Recognition of a Paenibacillus sigma factor regulator domain by a minibinder

The target was a sigma factor regulator C-terminal domain-containing protein from Paenibacillus, possibly a single domain of it, with this sequence: MSGSTKQSISIPDAHMQKNSYEYSRSYNGLNGQREMLFYIPGVDYNDKILNDLPLLQEMDPAKLVEMAISFDKSYSLSEVKQLTPSGLTQTWYWVDTYDNKKIYEPYIDGNGNKSYAIPHSESWAHGFGISPTEPAIEATEQPFLDALERGVQLKGNYHYDFKRIYNYLKKDKSKPDASDVRILGVVVTGTAEEFQVLSGKPYVRGITLGAVVDKY

Its binding site spanned helices, strands and loops, mixing aromatic side chains with charged ones. The starting binder was a helical miniprotein of 89 residues: MSIEDLAKNDKLKYDMNDPEDEEKAREKLQDVADAMEEAGVDEDTIIEIHDVLEHGFSRNDPYLFLEVLKYFEDNYPELAERFREILLR

Predicted complex (target, then binder):
């Protein structure tokens, strides 16, 4: 039996239990194993953007793997769906929620050392993906926007995160719509062999290995 | 309080990929947000400061905490005292 793909990270639904939210982050919290990293396009990471594709050449080509692709720029959801070669399954879409770009600029600290941005772990990436219970249903932007609108009404640890993201997406409008949702990356599953088609693709700025499961 | 004091303080250093550490950091973030609400800070400012502090924890970046402290010292002196208490507990 093939192993499961790690669940997508998403903005909590108003009805989501704490366990569901912690599940979206459990990969890096369970045992300190490899964590997918997300690189915002245009941000300077001091040339330290991971490319994990070579790691796949050292494994059984039939192994099932999960990888996070960070794009060279933002794309619409429809554009992202056209980018992935056949054979690979897009499971989760990383949404641009980064309104304050100054936080990611390099700076000089009090000792004269230059400090650069670090990539986001799975816990700090917001987005949406396919339903684990209805994987044949194509992902769209609207459930993400609906969850965001509900989150703005709720008090809790993430209340101000919901408000910030909502304000960023809606701009001057009364509320955001699907055209405001820009995608910075995608989580993809497939065999190690299937991923080799991504080598050299210009839209792949970074690609990091997540779950690795023996196919049997 | 100096940048060196902030940079050396283990109570500000969390592994935000560890759920237990993130929970502790989030408690501090919420307490600062509550203090800002009580002081009457406008919501857009609370949102911005909350985001900066989140990055202070996720990057382990003491300069982000210092920027917020200086803002409070200049604009909300009573919050500056409360902020130090929350961060360093």
């Amino acid at each position: 039996m093939s192993g499961s793909t790690k669940q997508s990270i998403s903005i909590p639904d108003a009805h989501m239990q704490k366990n569901s939210y912690e599940y979206s982050r459990s990969y890096n919290g369970l045992n300190g194993q490899r964590e997918m990293l997300f690189y915002i396009p245009g941000v300077d990471y001091n040339d330290k953007i991971l490319n994990d594709l070579p790691l796949l050449q050292e494994m059984d080509p039939a192994k099932l793997v999960e990888m996070a692709i960070s794009f060279d720029k933002s794309y619409s959801l429809s554009e992202v769906k056209q980018l992935t070669p056949s054979g690979l399954t897009q499971t989760w879409y990383w949404v641009d929620t980064y309104d304050n770009k100054k936080i990611y600029e390099p700076y000089i600290d009090g000792n004269g050392n230059k400090s650069y941005a670090i990539p986001h772990s799975e816990s700090w990436a917001h987005g949406f993906g396919i339903s684990p219970t209805e994987p044949a249903i194509e992902a769209t932007e609207q459930p993400f926007l609906d969850a965001l609108e509900r989150g703005v009404q709720l008090k809790g640890n993430y209340h101000y995160d919901f408000k910030r993201i909502y304000n960023y997406l809606k701009k001057d409008k009364s509320k955001p719509d699907a055209s405001d949702v820009r995608i910075l990356g995608v989580v993809v599953t497939g065999t190690a062999e299937e991923f080799q088609v991504l080598s050299g693709k210009p839209y792949v700025r970074g690609i990091t290995l997540g779950a690795v499961v023996d196919k049997y | 309080m100096s940048i060196e004091d902030l940079a050396k303080n283990d109570k500000l250093k969390y592994d935000m990929n560890d759920p237990e550490d993130e929970e502790k950091a989030r408690e501090k973030l919420q307490d600062v947000a509550d203090a800002m609400e009580e002081a009457g800070v406008d919501e857009d400012t609370i949102i911005e400061i909350h985001d900066v502090l989140e990055h202070g924890f996720s990057r382990n970046d003491p300069y982000l905490f210092l920027e917020v402290l200086k803002y409070f010292e200049d604009n909300y002196p009573e919050l500056a005292e409360r902020f130090r208490e929350i961060l360093l507990r």

Binding was never measured, and all structures and effects described here came from computational prediction.

The binder's third helix ran from the target's Y160, K163 and R164, past D161 and W124, to I103 and Y104. Its second helix also met the Y160 region, a loop reached the target's S121 and W124, and the start of its fourth helix lay against the target's Y107. Each variant was made from, and compared with, the best design so far, called the incumbent.

As far as binding the target went, E43K/D51I was predicted to be severely detrimental. The binder's E43 and D51 had formed salt bridges with the target's K163 and R164, respectively. The variant could not be placed reliably, plausibly because neither new side chain could pair with a positive charge.

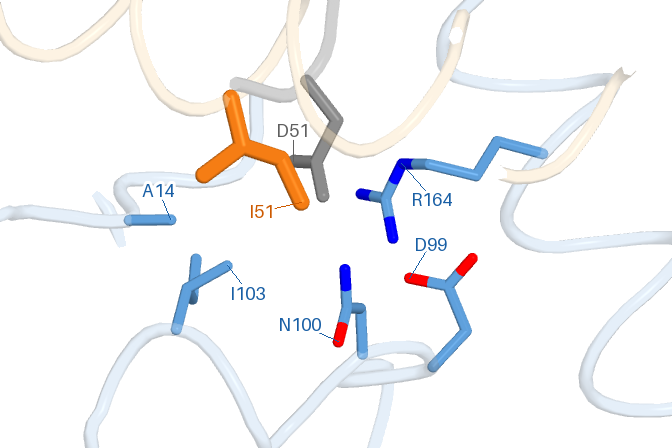
The binder's D51I near target residues D99, N100, I103 and R164, with the old side chain gray, the new one orange and the target's residues blue. Throughout, dashed lines are the polar contacts of just the one model drawn; a bond that most other predictions lack is treated as absent in the text.

In the E23I/D51I variant, predicted recognition of the target was far poorer. The binder's E23 had made no lasting contact, whereas D51 had paired with the target's R164. Again no dependable arrangement emerged. The shared mutation cast suspicion on D51I, although it was never tested alone.

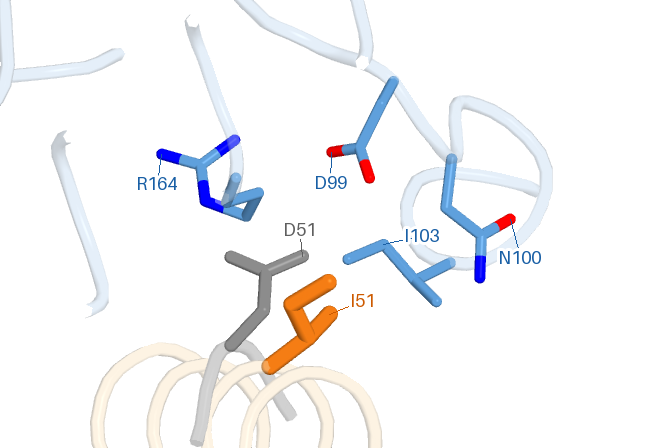
The binder's D51I with target residues D99, N100, I103 and R164.

Relative to the incumbent, E54I/H55N made the modelled interaction much weaker. The binder's I54 still lay against the target's W124. N55 touched the target's I103 and hydrogen-bonded to its backbone, but lost the packing and hydrogen bond that histidine had made with Y104. The binder shifted and shed contacts elsewhere, suggesting that the original pair had helped seat the helix.

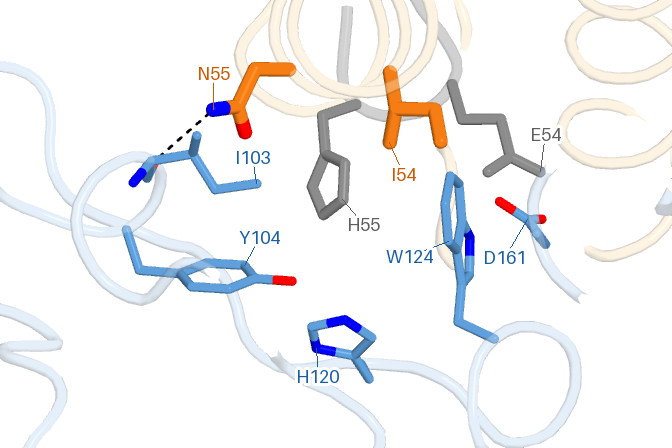
The binder's E54I/H55N with target residues I103, Y104, W124 and D161.

For binding, A33V/E37F was computed to be highly detrimental. The binder's A33 had rested on the target's Y160, while E37 had hydrogen-bonded to that tyrosine and formed a salt bridge with K155. The variant's position was uncertain. Valine may have crowded the ring, and phenylalanine could supply neither polar interaction.

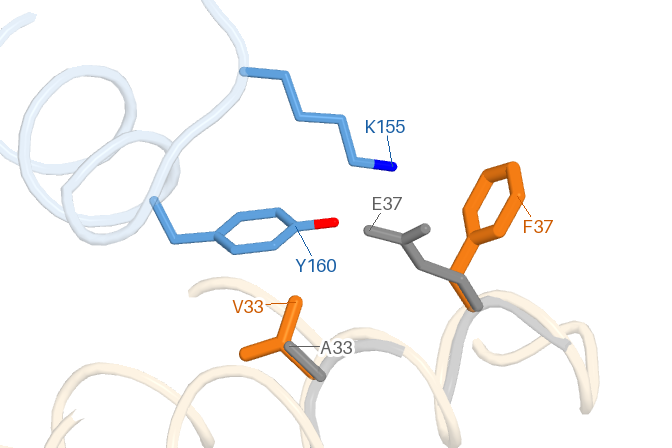
The binder's A33V/E37F, superimposed on the earlier design's pose, with target residues K155 and Y160.

In the P19Q/E37I variant, modelled recognition was poorer. Binder position 19 made no persistent contact before or after. I37 merely grazed the target's Y160, without glutamate's hydrogen bond or its salt bridge to K155, and the binder's I47 also lost touch with Y160. A looser hold around that tyrosine was a likely explanation.

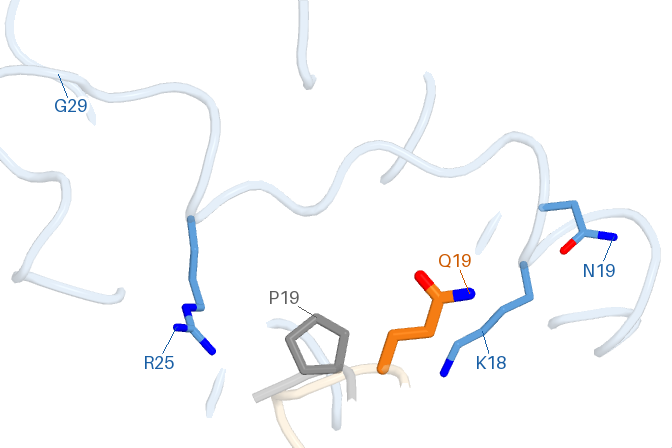
The binder's P19Q with target residues K18, N19, R25 and G29.

Compared with the incumbent, I46E/Y63K greatly weakened the predicted interaction. The binder's E46 stayed against the target's Y160 and added a hydrogen bond, though a charge there may have been costly to desolvate. K63 still met the target's Y107 but lost tyrosine's contacts with D109 and the G110 backbone. The binder's R26 and D61 also lost their polar links to the target's D161 and Y107.

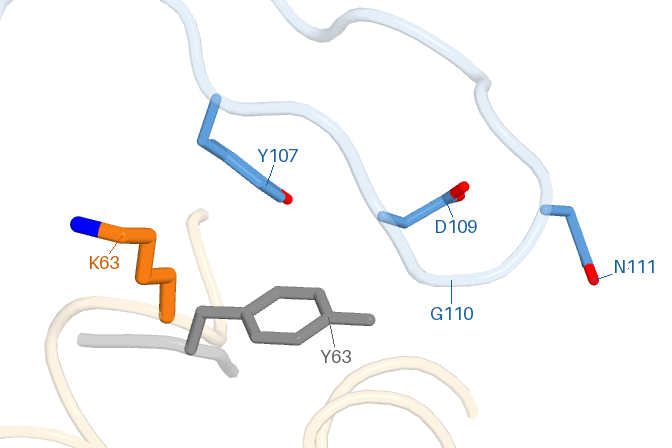
The binder's Y63K with target residues Y107, D109, G110 and N111.

In terms of binding, E54K/N60R was predicted to be beneficial, and this variant became the incumbent. The binder's E54 had sat near the like charge of the target's D161. Lysine formed a salt bridge there and kept the contact with W124, though it lay near the target's positive R164. The binder shifted, letting its R26 hydrogen-bond to the target's N157 backbone and bringing its D51 near D161. Position 60 made no stable contact, so the charge reversal seemed the likelier contributor.

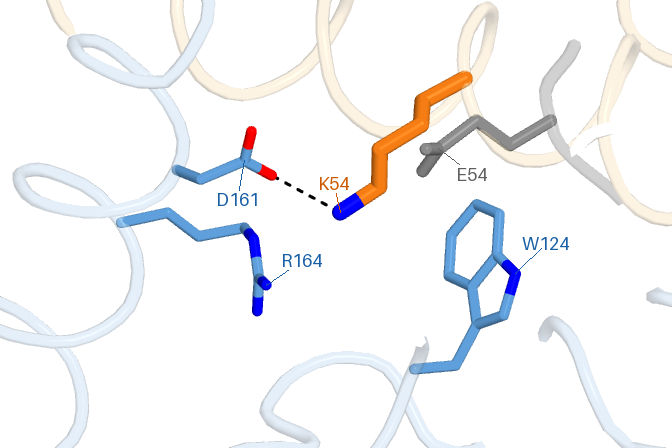
The binder's E54K with target residues W124, D161 and R164.

In the E48Y/D61N variant, computed recognition was better, and both mutations were carried forward. Neither acidic residue had held a steady contact in the incumbent. The binder's Y48 now brushed the target's N100, and N61 settled against Y107. Those contacts may have helped, as may the removal of negative charge.

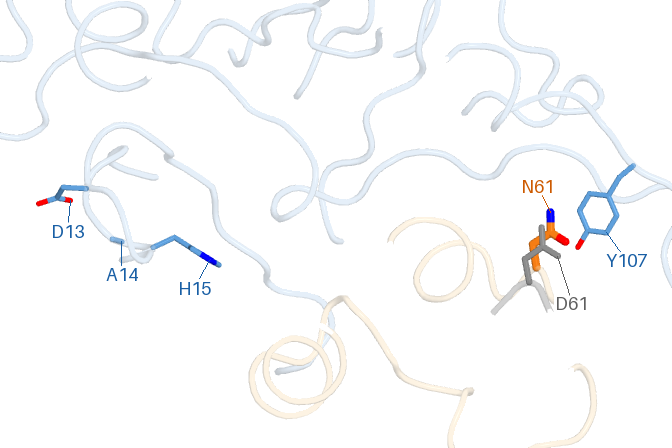
The binder's D61N with target residues D13, A14, H15 and Y107.

Against the new incumbent, E37D/E43S made the predicted interaction weaker. The binder's D37 kept its charge but lost the hydrogen bond to the target's Y160, and S43 only skimmed K163, where glutamate had formed a salt bridge. Both replacements appeared too short to engage their partners.

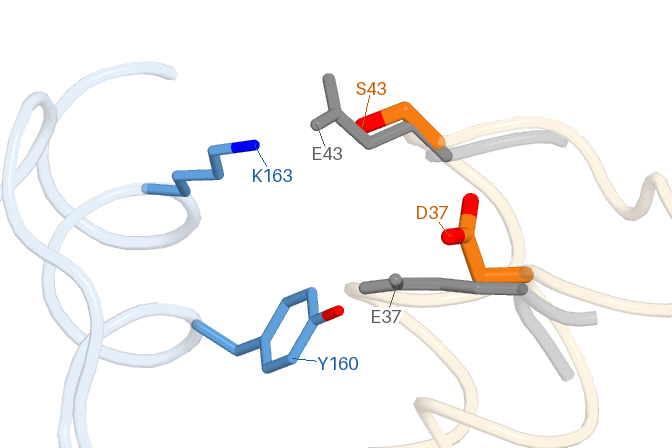
The binder's E37D/E43S with target residues Y160 and K163.

As for binding, R59N/R60Y was predicted to be roughly neutral, and the incumbent stayed. The binder's R59 had hydrogen-bonded to the target's backbone at I103 and Y116 and leaned on Y104 and A117. Asparagine kept none of this, while Y60, like R60, only glanced off the target's Y107. The contacts did not explain why the loss was tolerated.

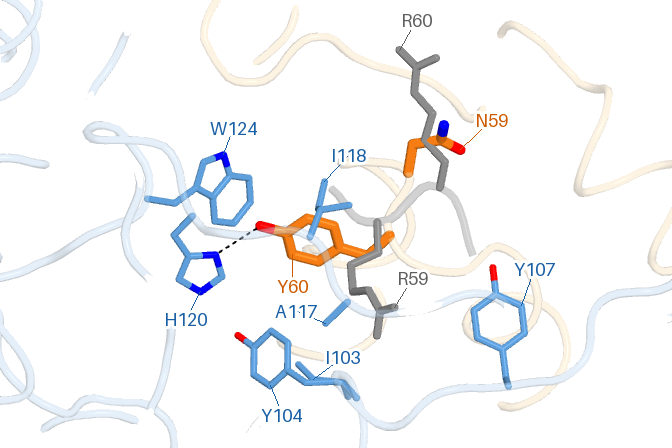
The binder's R59N/R60Y with target residues I103, Y104, Y107 and A117.

In the N17V/H55V variant, predicted recognition was much poorer. The binder's N17 had hydrogen-bonded to the target's S121 and S123, which a valine side chain could not do. V55 retained contact with the target's I103 but lost Y104, and the binder moved. This echoed the H55N-containing variant, suggesting that contact with I103 was not enough at this position.

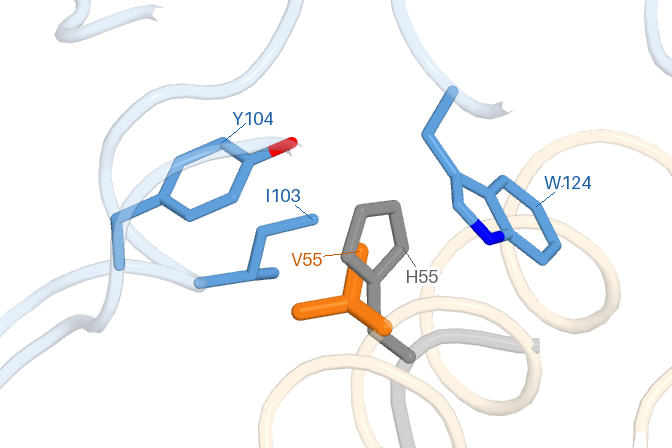
The binder's H55V with target residues I103, Y104 and W124.

Relative to the incumbent, I47L/D51G left the computed interaction far weaker. The binder's I47 had nestled among the target's Y160, K163 and R164, beside the salt bridge from D51 to R164. As with both earlier replacements of D51, no trustworthy placement was found. That pointed to the aspartate, without clearing the leucine.

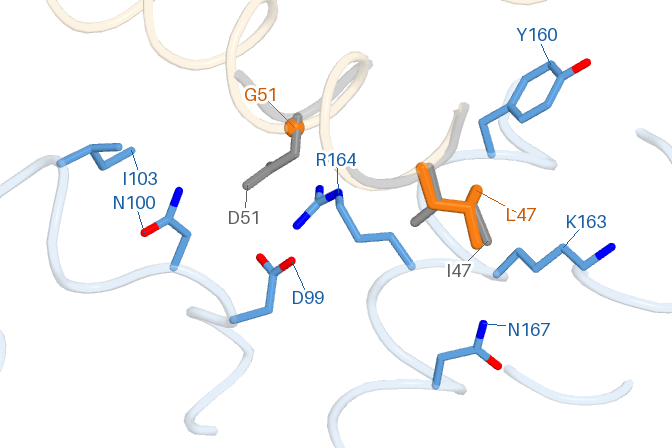
The binder's I47L/D51G with target residues D99, Y160, K163 and R164.

For target binding, R26Y/S58I was modelled as beneficial, and the variant became the incumbent. The binder's Y26 exchanged arginine's salt bridge to the target's D161 for a hydrogen bond, and lay against W124 as well as N157 and Y158. I58 offered W124 a more hydrophobic neighbour than serine had. The binder's N17 and E22 also gained contacts with that tryptophan, while K54 withdrew from it. Better enclosure of the ring probably contributed, though neither mutation was isolated.

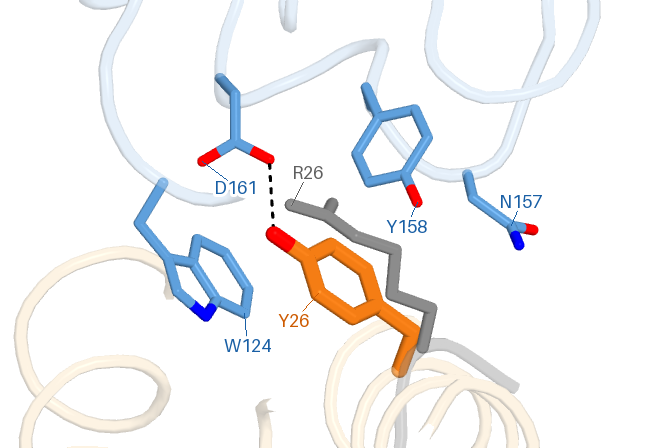
The binder's R26Y with target residues W124, N157, Y158 and D161.

In the A33R/D44K variant, recognition was predicted to be far poorer. The binder's R33 still met the target's Y160, K44 lost aspartate's faint contact with N167, and H50 gained a hydrogen bond to the target's D161. These changes hardly accounted for the decline. Added positive charge near the target's K155 and K163 was one possible cause.

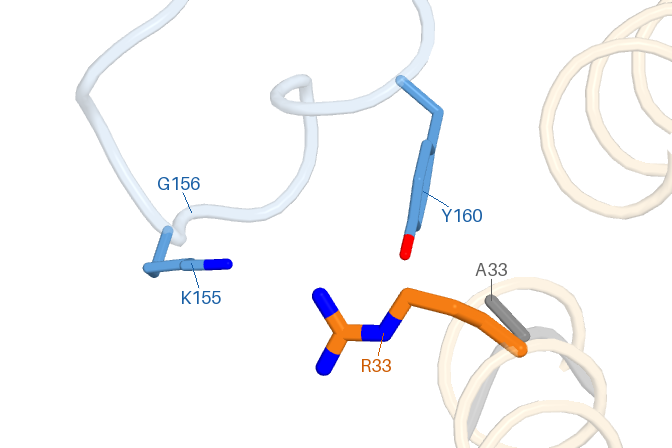
The binder's A33R with target residues K155, G156 and Y160.

Compared with the incumbent, I47A/H50L weakened the modelled interaction. The binder's A47 kept contact with the target's Y160 and R164 but no longer reached K163, while L50 lay on Y160 as histidine had. New contacts from the binder's E43 to Y160 and D44 to N167 apparently failed to offset the thinner packing or the missing histidine ring.

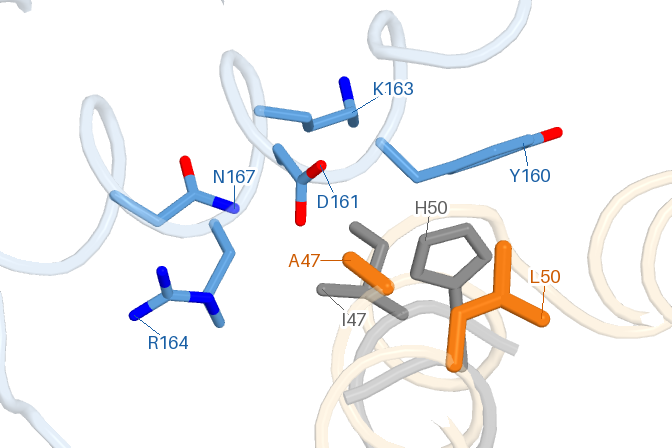
The binder's I47A/H50L with target residues Y160, D161, K163 and R164.

Where binding was concerned, M16G/H50L was predicted to be strongly detrimental. The binder's L50 again met the target's Y160, but G16 lost methionine's contact with W124. The binder shifted, N17 lost its hydrogen bonds to the target's S121 and W124, and E22 parted from W124. Glycine may have loosened the loop, although H50L could have shared the blame.

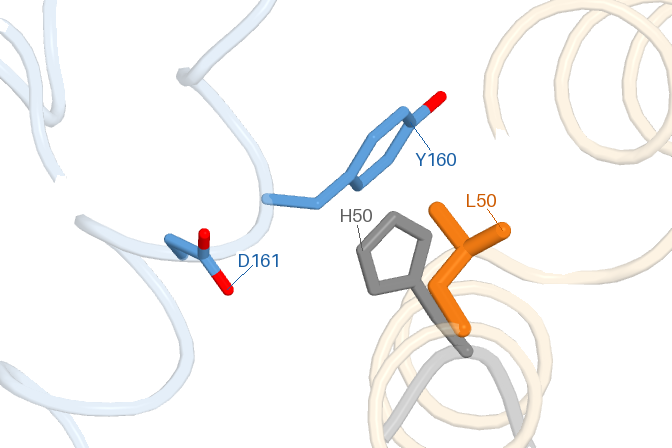
The binder's H50L with target residues Y160 and D161.

In the M16F/I47W variant, computed recognition was much poorer. The binder's F16 still touched the target's W124, and W47 reached N167 in addition to isoleucine's partners. Yet the binder's N17 and E22 lost the same contacts as in the preceding variant. The larger rings may have kept neighbouring side chains from settling onto the target.

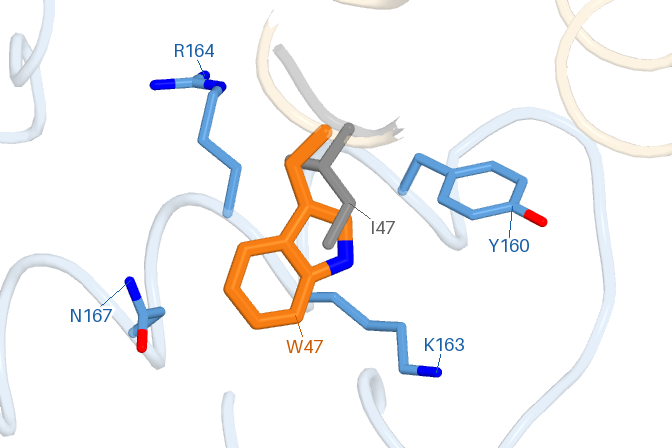
The binder's I47W with target residues Y160, K163, R164 and N167.

The best design overall carried R26Y/E48Y/E54K/S58I/N60R/D61N. It was predicted to bind far better than the starting design, with a confidently modelled interface, and had this sequence: MSIEDLAKNDKLKYDMNDPEDEEKAYEKLQDVADAMEEAGVDEDTIIYIHDVLKHGFIRRNPYLFLEVLKYFEDNYPELAERFREILLR

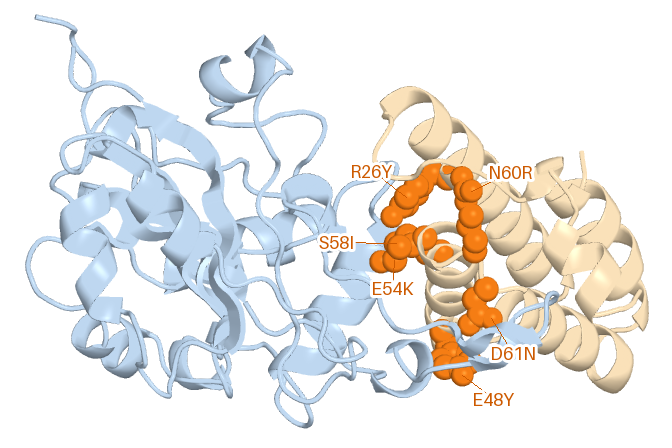
The final complex, with the target pale blue, the binder pale orange and the side chains that differ from the start as orange spheres.

Because mutations came in pairs, preferences at single positions remained inferences. The predictions favored a binder whose third helix complemented the target's charges: aspartate at 51 for R164, most consistently, along with glutamate at 43 for K163 and lysine at 54 for D161. Around the target's Y160, they favored keeping the binder's small A33, hydrophobic I46 and I47, and H50. Glutamate was also preferred at 37, though it held no steady contact in the final complex.

Around the target's W124, the predictions favored methionine at binder position 16, a hydrogen-bonding asparagine at 17, tyrosine at 26 and isoleucine at 58. The binder's H55 suited the target's Y104, and N61 and Y63 suited Y107, while positions 59 and 60 tolerated change. The predictions disfavored removing the acid at 51, placing positive charges at 33 and 44 together, replacing the hydrogen-bonding residues at 17, 37 and 55 with hydrophobic ones, and either shrinking or enlarging the side chains at 16 and 47.